# A minibinder for F-box protein pp2-b15

The target is F-box protein pp2-b15 from fabids, possibly a single domain of it: MMVERTLIQPLLREAKLEKSSGKISYMLSARELSITWGNDPMQWSWKSIPQSRFSEVAELRTTCWLEIRGKINTQILSPNTRYGAYLIMKISNRAYGLNSIPSEVSIEVGNKVCNGMAYLRREDGMQQQMECMFYRNRIEVLRKRVIEGTQRTSNERENGWMEIELGEFFSGEANEEVKMSLMAVKGYQLKGGLVIEGIEVRPKH

The starting binder: GREEIRAIIRALQNRQRPILRERVSLHDQLVALDPGDVAEGDRIIARLEELANQFRALQREVNAYERMLQ

Co-folded model of the target and the binder:
């Protein structure tokens, strides 16, 4: 058998021009993120799916400490541009625990930090009812409404993907490091069924 | 040194893995439990809460040592 060796490395990050603005849009694959416990096959599974531009996505099998971090340098972006950062994800049919507590999202650029709260999954009465059955109406499942004032929720994208905003920042003229994070580390409920494609950074209008 | 810090992190994480395994087992038991067995359900949930506190405490230690490596 003849084996043709390819020199093409797997795609790990991607830059594109946004047609409407002429500004750079940039995406980090899940492999370029820091995912706590990401190398533990009990908690995370790395797989290839046809709906992703990247060779691997991260599927959450189970965890009690969901922490995802990414970073980029603004030198790869268009200068003097307002940007949004978005976690690109899917929710599997067998997902659980993702809304047991809201996720804390943040962006840090230079010495400026912006924080927010987000729910990974849109309201789903059936899912909420099933989680109440599992946890016998324990208070953590039912506290969602208390945090309403600053909460973000996921929005649909193409090809069955969803996105959730981590925050926004201004690129300026100087090269600065942008640190982006999502954390859901409180409570006692296990979480599973989240699929991470990556983090997209794109101009915000 | 850095190698001693890495060894501490590994030891902490080795203590976390059996806690997670027990939490997964308890989660599976709770899902399979007869809804009418309220007493056993409450015992499982109480144990899950205890293990969650233990896991988080160890994770905070891991994170503190990881910051020393940066």
């Amino acid at each position: 058998m003849m084996v043709e060796r390819t020199l093409i490395q797997p795609l790990l990050r991607e830059a594109k021009l946004e047609k409407s603005s002429g500004k750079i849009s940039y995406m980090l694959s899940a492999r370029e993120l820091s995912i706590t416990w990401g190398n533990d096959p009990m908690q995370w599974s790395w797989k290839s799916i046809p709906q992703s531009r990247f060779s691997e996505v991260a599927e959450l099998r189970t965890t009690c400490w969901l922490e995802i971090r990414g970073k980029i340098n603004t030198q790869i972006l268009s200068p003097n541009t307002r940007y949004g950062a978005y976690l690109i994800m899917k929710i599997s049919n067998r997902a659980y625990g993702l809304n047991s507590i809201p996720s804390e999202v943040s962006i840090e650029v230079g010495n400026k930090v912006c924080n927010g709260m987000a729910y990974l999954r849109r309201e789903d009465g059936m899912q909420q009812q099933m989680e109440c059955m599992f946890y016998r109406n324990r208070i953590e499942v039912l506290r969602k409404r208390v945090i309403e004032g600053t909460q973000r929720t996921s929005n649909e994208r193409e090809n069955g993907w969803m996105e959730i905003e981590l925050g926004e920042f201004f690129s300026g003229e100087a090269n600065e490091e942008v640190k982006m994070s999502l954390m859901a580390v409180k409570g006692y409920q296990l979480k599973g069924g989240l699929v991470i494609e990556g983090i997209e950074v794109r101009p915000k209008h | 040194g850095r190698e001693e810090i890495r060894a501490i992190i590994r030891a902490l994480q080795n203590r976390q893995r059996p806690i997670l395994r027990e939490r997964v087992s308890l989660h599976d038991q709770l899902v399979a439990l007869d809804p009418g067995d309220v007493a056993e359900g409450d015992r499982i949930i109480a144990r899950l809460e205890e293990l969650a506190n233990q896991f988080r405490a160890l994770q905070r230690e891991v994170n503190a040592y990881e910051r020393m490596l940066q």

All structures here are computed, and the effect of each substitution is inferred from the modelled interface rather than measured.

## Helix 2 and the target's tryptophans

Design 1. Is G41→E/Q59→W in the binder likely to harm binding?

Result: Yes, the predicted harm is large. In the starting binder, which is the first incumbent, Q59 on helix 2 hydrogen-bonds to target W37 and rests against W65, while G41 only grazes target R136. The new design cannot be placed reliably on the target. A bulky tryptophan may fit poorly beside two others, but the substitutions share the blame.

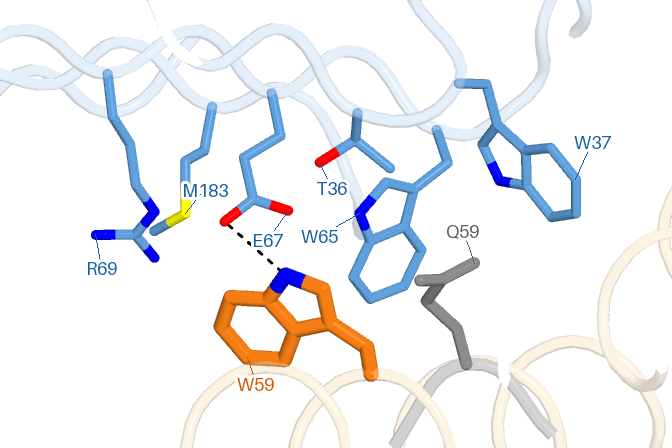
Q59→W near target W37 and W65, with the old side chain gray, the new one orange and target residues blue. Dashes in these pictures mark polar contacts in a single prediction; a bond that most other predictions lack is treated as absent in the text.

Design 2. Would I regret ordering Q16→E/Q59→L?

Result: Probably; predicted binding is far worse, again with no reliable placement. Binder Q16, on helix 1, normally lies against target W37. Glutamate puts a charge beside that ring, and leucine at 59 cannot make glutamine's hydrogen bond to it. Either could be responsible.

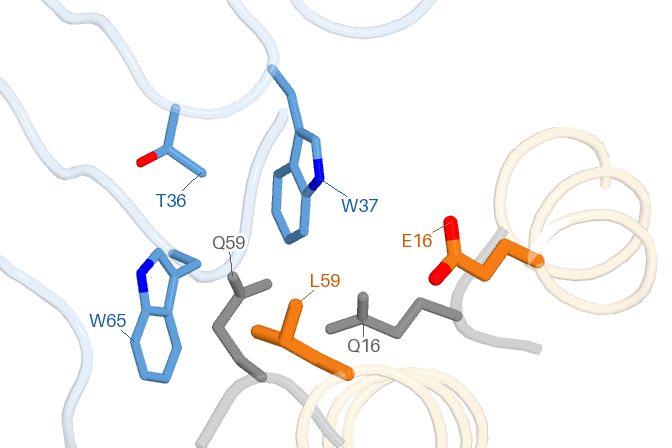
Q16→E/Q59→L beside target T36, W37 and W65.

Design 3. Is the binder weaker or stronger with L48→M/R60→Y?

Result: Stronger, by prediction, and this design becomes the incumbent. Both positions are on helix 2. M48 only brushes target Y135 and Y188, as leucine did, but Y60 packs against target W65, where arginine had no lasting contact. Elsewhere, binder V24 gains contact with target L190 and binder I45 loses target R136. The new aromatic pairing is a plausible source of the gain, though neither substitution is tested alone.

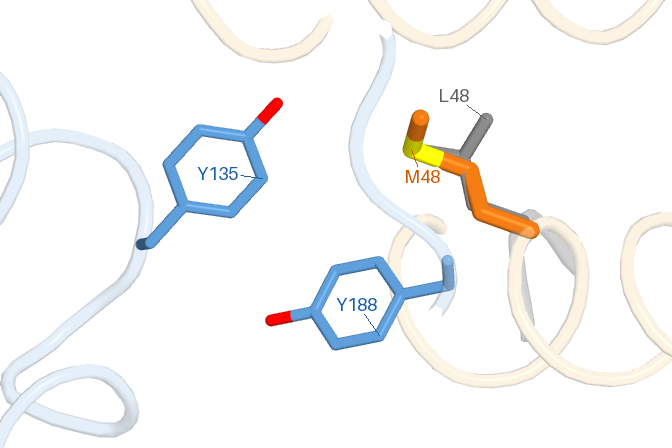
L48→M near target Y135 and Y188.

## Along both helices and the connecting loop

Design 4. Is N14→D likely to hurt binding?

Result: No, it is predicted to be neutral. Neither asparagine nor aspartate at this helix 1 position makes lasting contact with the target, so the added charge presumably has little to disturb. The incumbent stays.

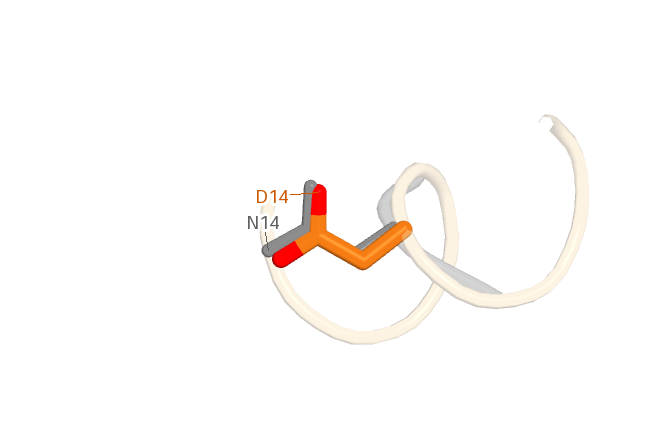
N14→D, with no target residue near enough to draw.

Design 5. Would I regret ordering Q13→M/P35→L?

Result: Not really; modelled binding is about the same, and the pair is not kept. M13 on helix 1 lies against target W37 just as glutamine did. In the loop, P35 skims target M133 and R136, whereas leucine packs against M133. Binder I45 regains target R136, but binder H27 loses target Y96. Together these exchanges bring no clear advantage.

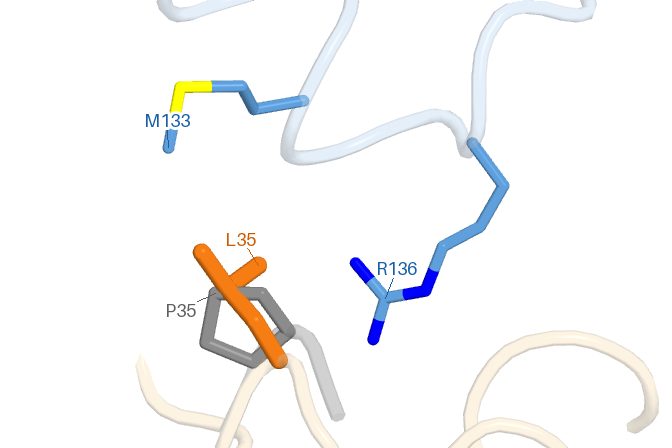
P35→L beside target M133 and R136.

Design 6. Weaker or stronger with P18→A?

Result: Neither, in the prediction. Alanine generally suits a helix better than proline, but neither residue engages the target from this spot on helix 1. The salt bridge from binder R17 to target D40 disappears at no evident cost. The incumbent keeps P18.

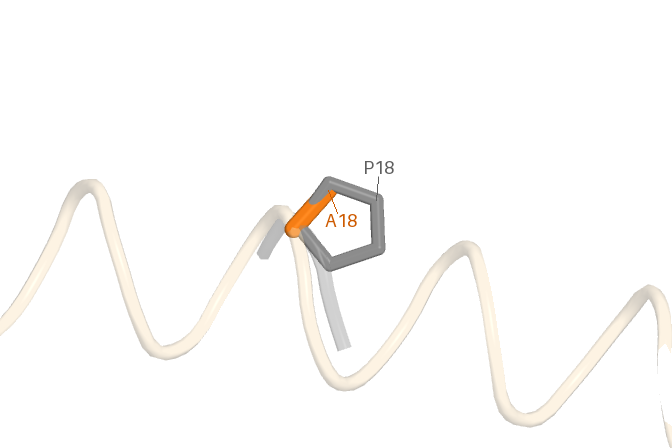
P18→A, with no target residue in drawing range.

Design 7. Is Q59→L/Y60→W likely to be harmful?

Result: Yes, predicted binding is far worse, and the model finds no convincing arrangement of the complex. The incumbent's Q59 and Y60 both lean on target W65, and Q59 hydrogen-bonds to W37. Every design that replaces Q59 has lost its placement, which suggests that this polar anchor matters. Each also carries a second substitution, however, so the case is circumstantial.

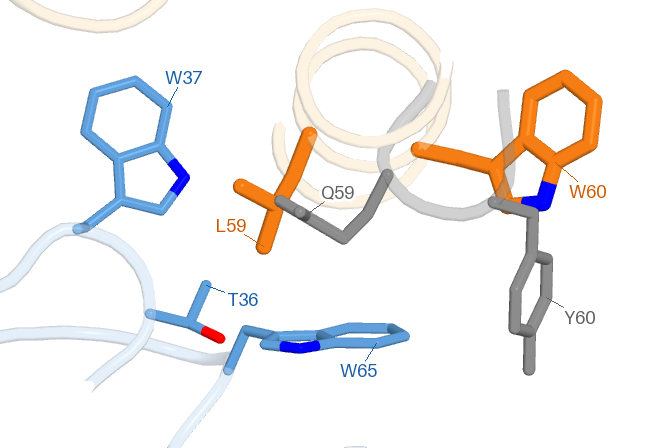
Q59→L/Y60→W beside target T36, W37 and W65.

Design 8. Is G41→A an order I would regret?

Result: Not really; computed binding is essentially unchanged, so the incumbent stands. Position 41 on helix 2 has no steady partner on the target as either glycine or alanine. There seems to be room for a methyl group, though this does not clear the larger, charged glutamate of design 1.

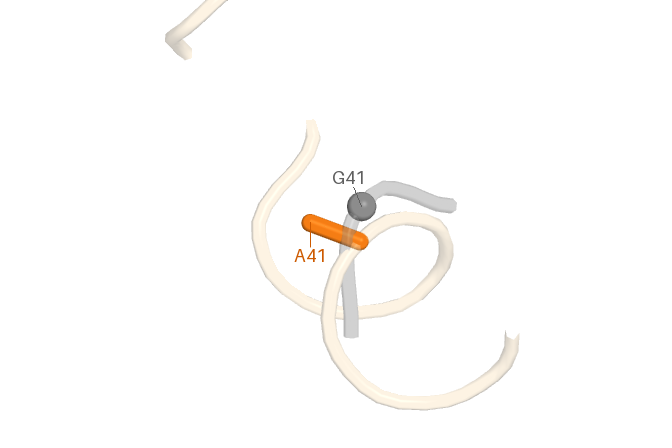
G41→A, with no target residue close enough to show.

## Facing target L190, R138 and C64

Design 9. Weaker or stronger with V24→A?

Result: Much weaker, by prediction. Binder V24 on helix 1 packs against target L190, while alanine only just reaches L190 and M42. Removing two methyl groups probably leaves a gap in the hydrophobic packing. The bridge from binder R17 to target D40 also goes, but design 6 tolerates that loss, making the missing bulk the better explanation.

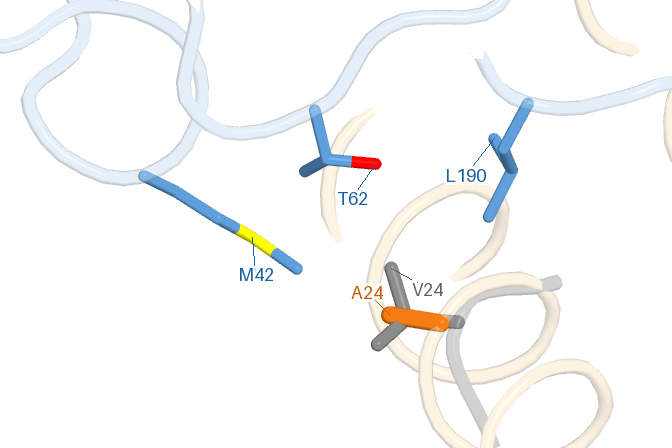
V24→A near target M42, T62 and L190.

Design 10. Is E49→R likely to harm binding?

Result: No, the charge reversal is predicted to be neutral and is not adopted. Binder E49 on helix 2 forms a salt bridge with target R138 and lies against Y188. Arginine keeps the Y188 contact and hydrogen-bonds to the backbone of R138, while binder D42 takes up a salt bridge with R138. These replacements may offset the lost pairing.

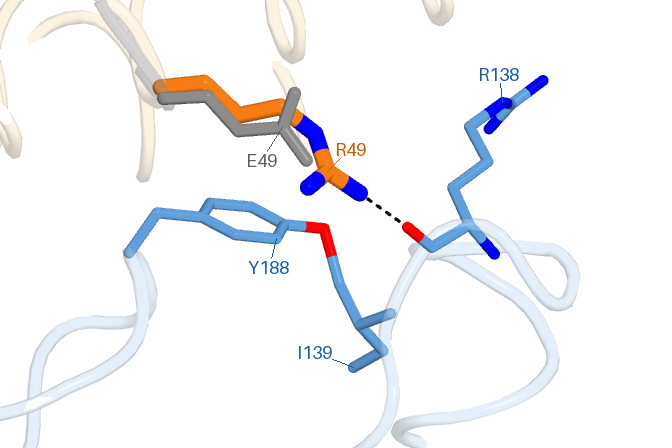
E49→R beside target R138, I139 and Y188.

Design 11. Would I regret ordering L20→D?

Result: Probably; modelled binding falls sharply. Binder L20 on helix 1 sits against target M42 and Q43, but aspartate makes only glancing contact with Q43. Binder V24 also trades target L190 for M42. A short, charged side chain likely fails to fill this largely nonpolar site and is costly to shield from water.

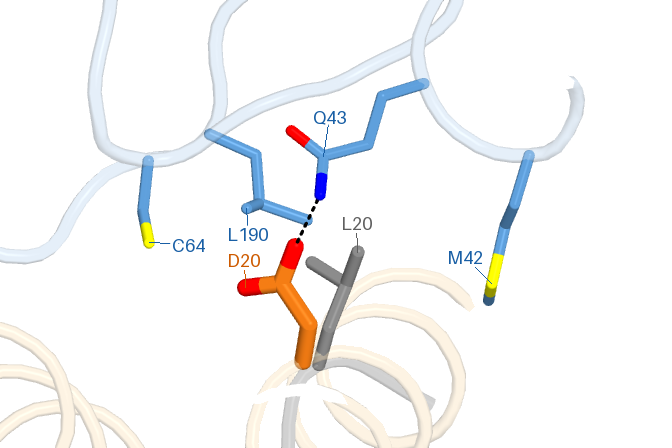
L20→D among target M42, Q43, C64 and L190.

Design 12. Weaker or stronger with F55→I?

Result: Far weaker, according to the model. Binder F55 on helix 2 touches both target W37 and C64, and isoleucine retains only C64. A new contact between binder R23 and target Y188 does not compensate. Both side chains are hydrophobic, so it is probably the ring's reach and flat face that count.

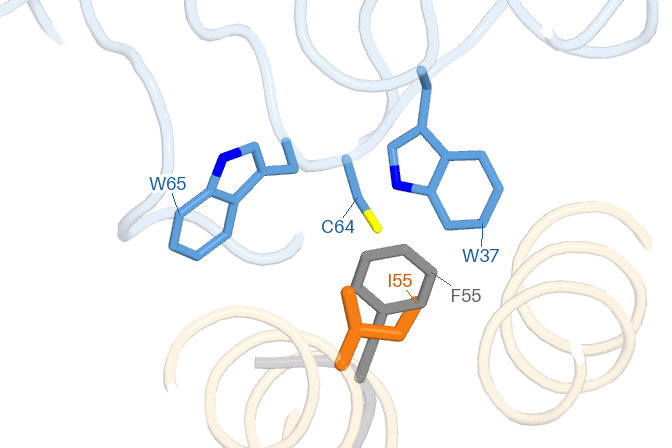
F55→I beside target W37, C64 and W65.

Design 13. Is L20→M likely to be harmful?

Result: No, it is expected to be neutral, and the incumbent keeps leucine. Methionine preserves the contacts with target M42 and Q43 and extends to T62, T63, C64 and L190, while binder R17 loses its bridge to target D40. Set beside aspartate, this suggests that the site wants a sizeable nonpolar residue. Touching more of the target does not by itself improve a design.

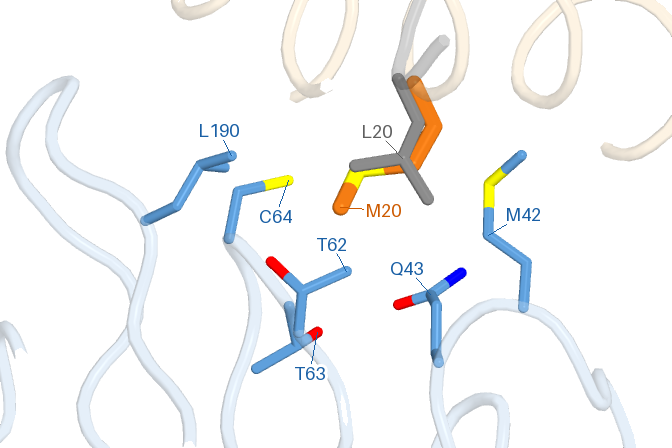
L20→M among target M42, Q43, T62, T63, C64 and L190.

## Across the target's aromatic residues

Design 14. Would I regret ordering Q16→Y?

Result: Probably; predicted binding is much worse. Tyrosine still contacts target W37, as glutamine did, but neighbouring binder R17 no longer does. The larger ring may disrupt the way helix 1 settles around W37, although the contacts only partly explain so large a drop.

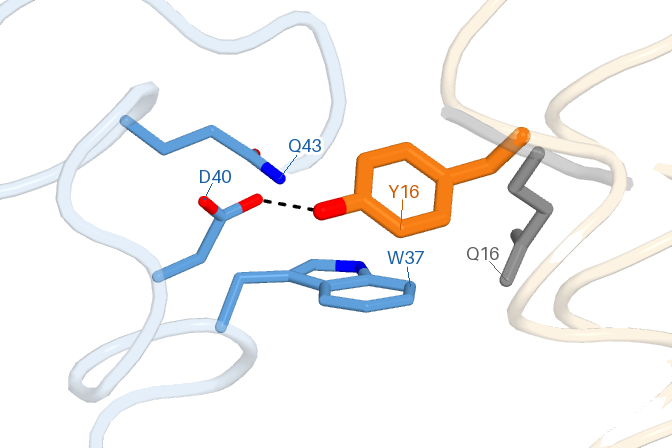
Q16→Y near target W37, D40 and Q43.

Design 15. Weaker or stronger with E49→Y?

Result: Weaker, in the prediction. Tyrosine keeps the contact with target Y188 but gives up the salt bridge to R138, and binder I45 loses target Y135. Unlike arginine in design 10, it brings no replacement link to R138. A flexible, charged side chain of either sign seems to suit this position better than a rigid ring.

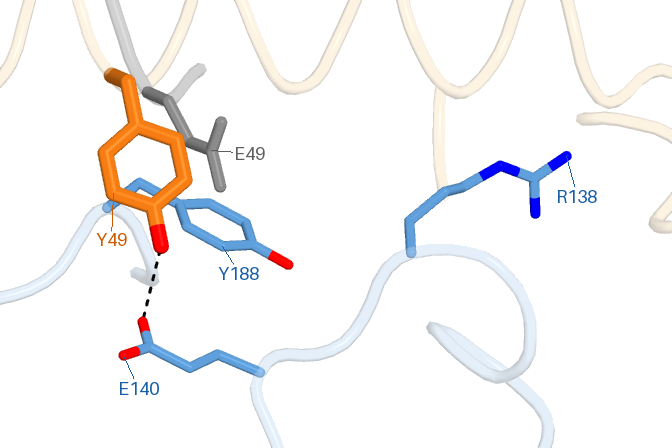
E49→Y near target R138, E140 and Y188.

Design 16. Is L20→T/R56→K likely to harm binding?

Result: Yes, severely, by prediction. Threonine still touches target M42 and Q43, but with less nonpolar bulk. On helix 2, lysine keeps R56's contact with target W65 yet loses its hydrogen bonds to the backbone of V185 and G187, which arginine's broad guanidinium group is well shaped to make. Binder F55 gains target W65, while binder V24 loses target L190 and binder R17 loses its bridge to D40. Either substitution could account for the drop.

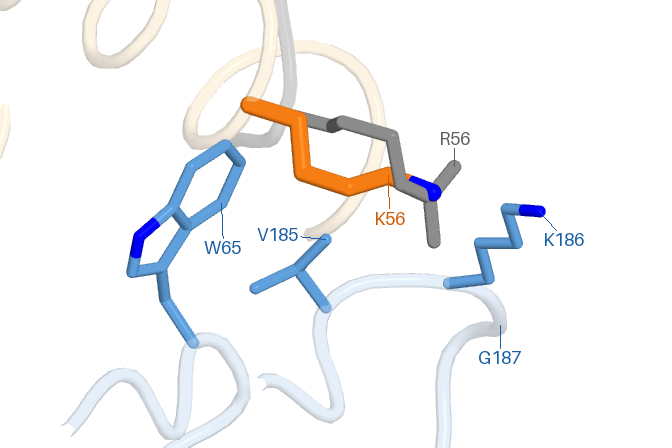
R56→K beside target W65, V185, K186 and G187.

Design 17. Is L30→V something I would regret ordering?

Result: Not really; modelled binding is about level, and the incumbent stays. Binder L30, late in helix 1, lies against target F134 and Y135, while the shorter valine reaches only F134. This position appears more forgiving of lost bulk than position 24.

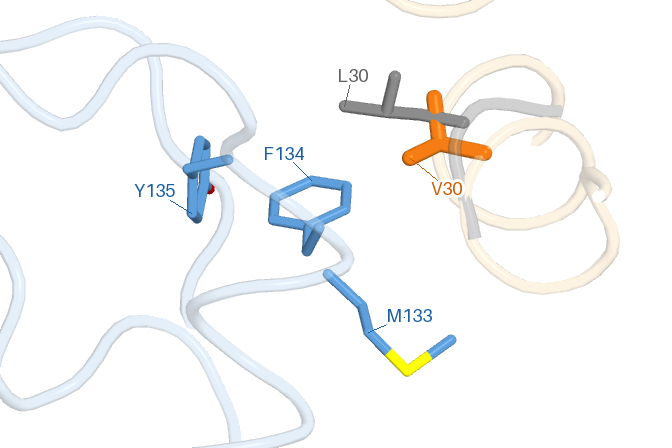
L30→V near target M133, F134 and Y135.

Design 18. Weaker or stronger with R23→M?

Result: Stronger, by prediction, and the substitution is kept. Binder R23 on helix 1 packs against target C64 and L190 and hydrogen-bonds to the backbone of Y188. Methionine gives up that bond but keeps both packing contacts, and binder R56 gains contact with target K186. An uncharged chain probably suits these nonpolar neighbours well enough to outweigh the lost bond.

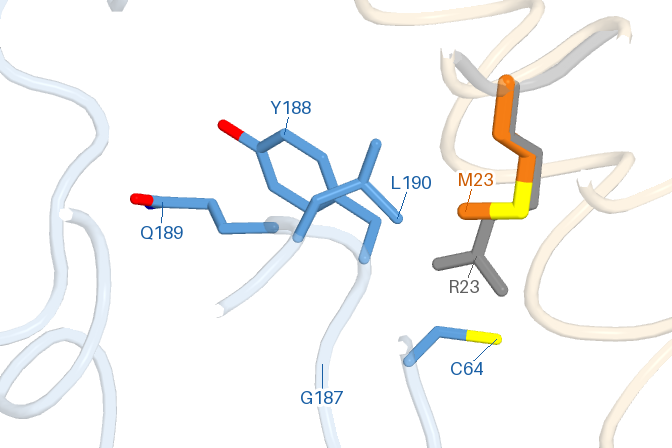
R23→M beside target C64, G187, Y188, Q189 and L190.

## The binding face as a whole

The best design carries R23→M/L48→M/R60→Y and has a confidently modelled interface, with predicted binding far better than at the start: GREEIRAIIRALQNRQRPILREMVSLHDQLVALDPGDVAEGDRIIARMEELANQFRALQYEVNAYERMLQ

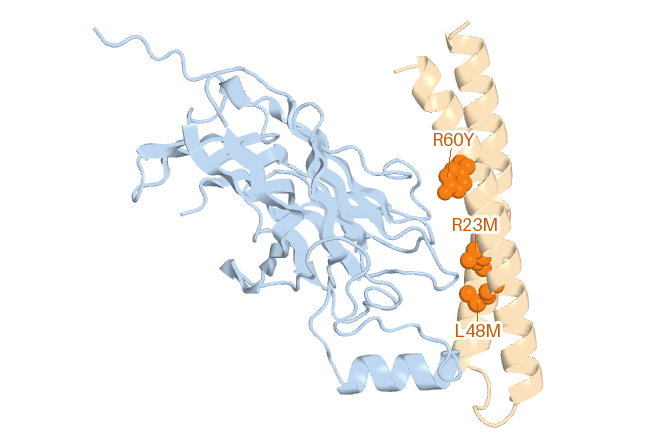
The final complex, with the target pale blue, the binder pale orange and the substituted side chains as orange spheres.

The predictions favor nonpolar side chains along helix 1, facing target M42, C64 and L190: leucine or methionine at binder position 20, methionine at 23 and valine at 24. Around target W37 and W65, they favor phenylalanine at binder position 55 and glutamine over tyrosine at 16. Keeping binder Q59 and R56 for their hydrogen bonds, and M48 with Y60, also looks wise, though that evidence comes only from paired substitutions.

Binder H27, L30, V31, I45 and A52 complete the face against target Y96, F134, Y135 and Y188; of these, only position 30 is varied, and it accepts valine. Binder position 49 takes glutamate or arginine, and 14, 18 and 41 tolerate the small changes tried. The predictions argue against aspartate at 20, shrinking the side chain at 24, removing the ring at 55, and placing tyrosine at 16 or 49.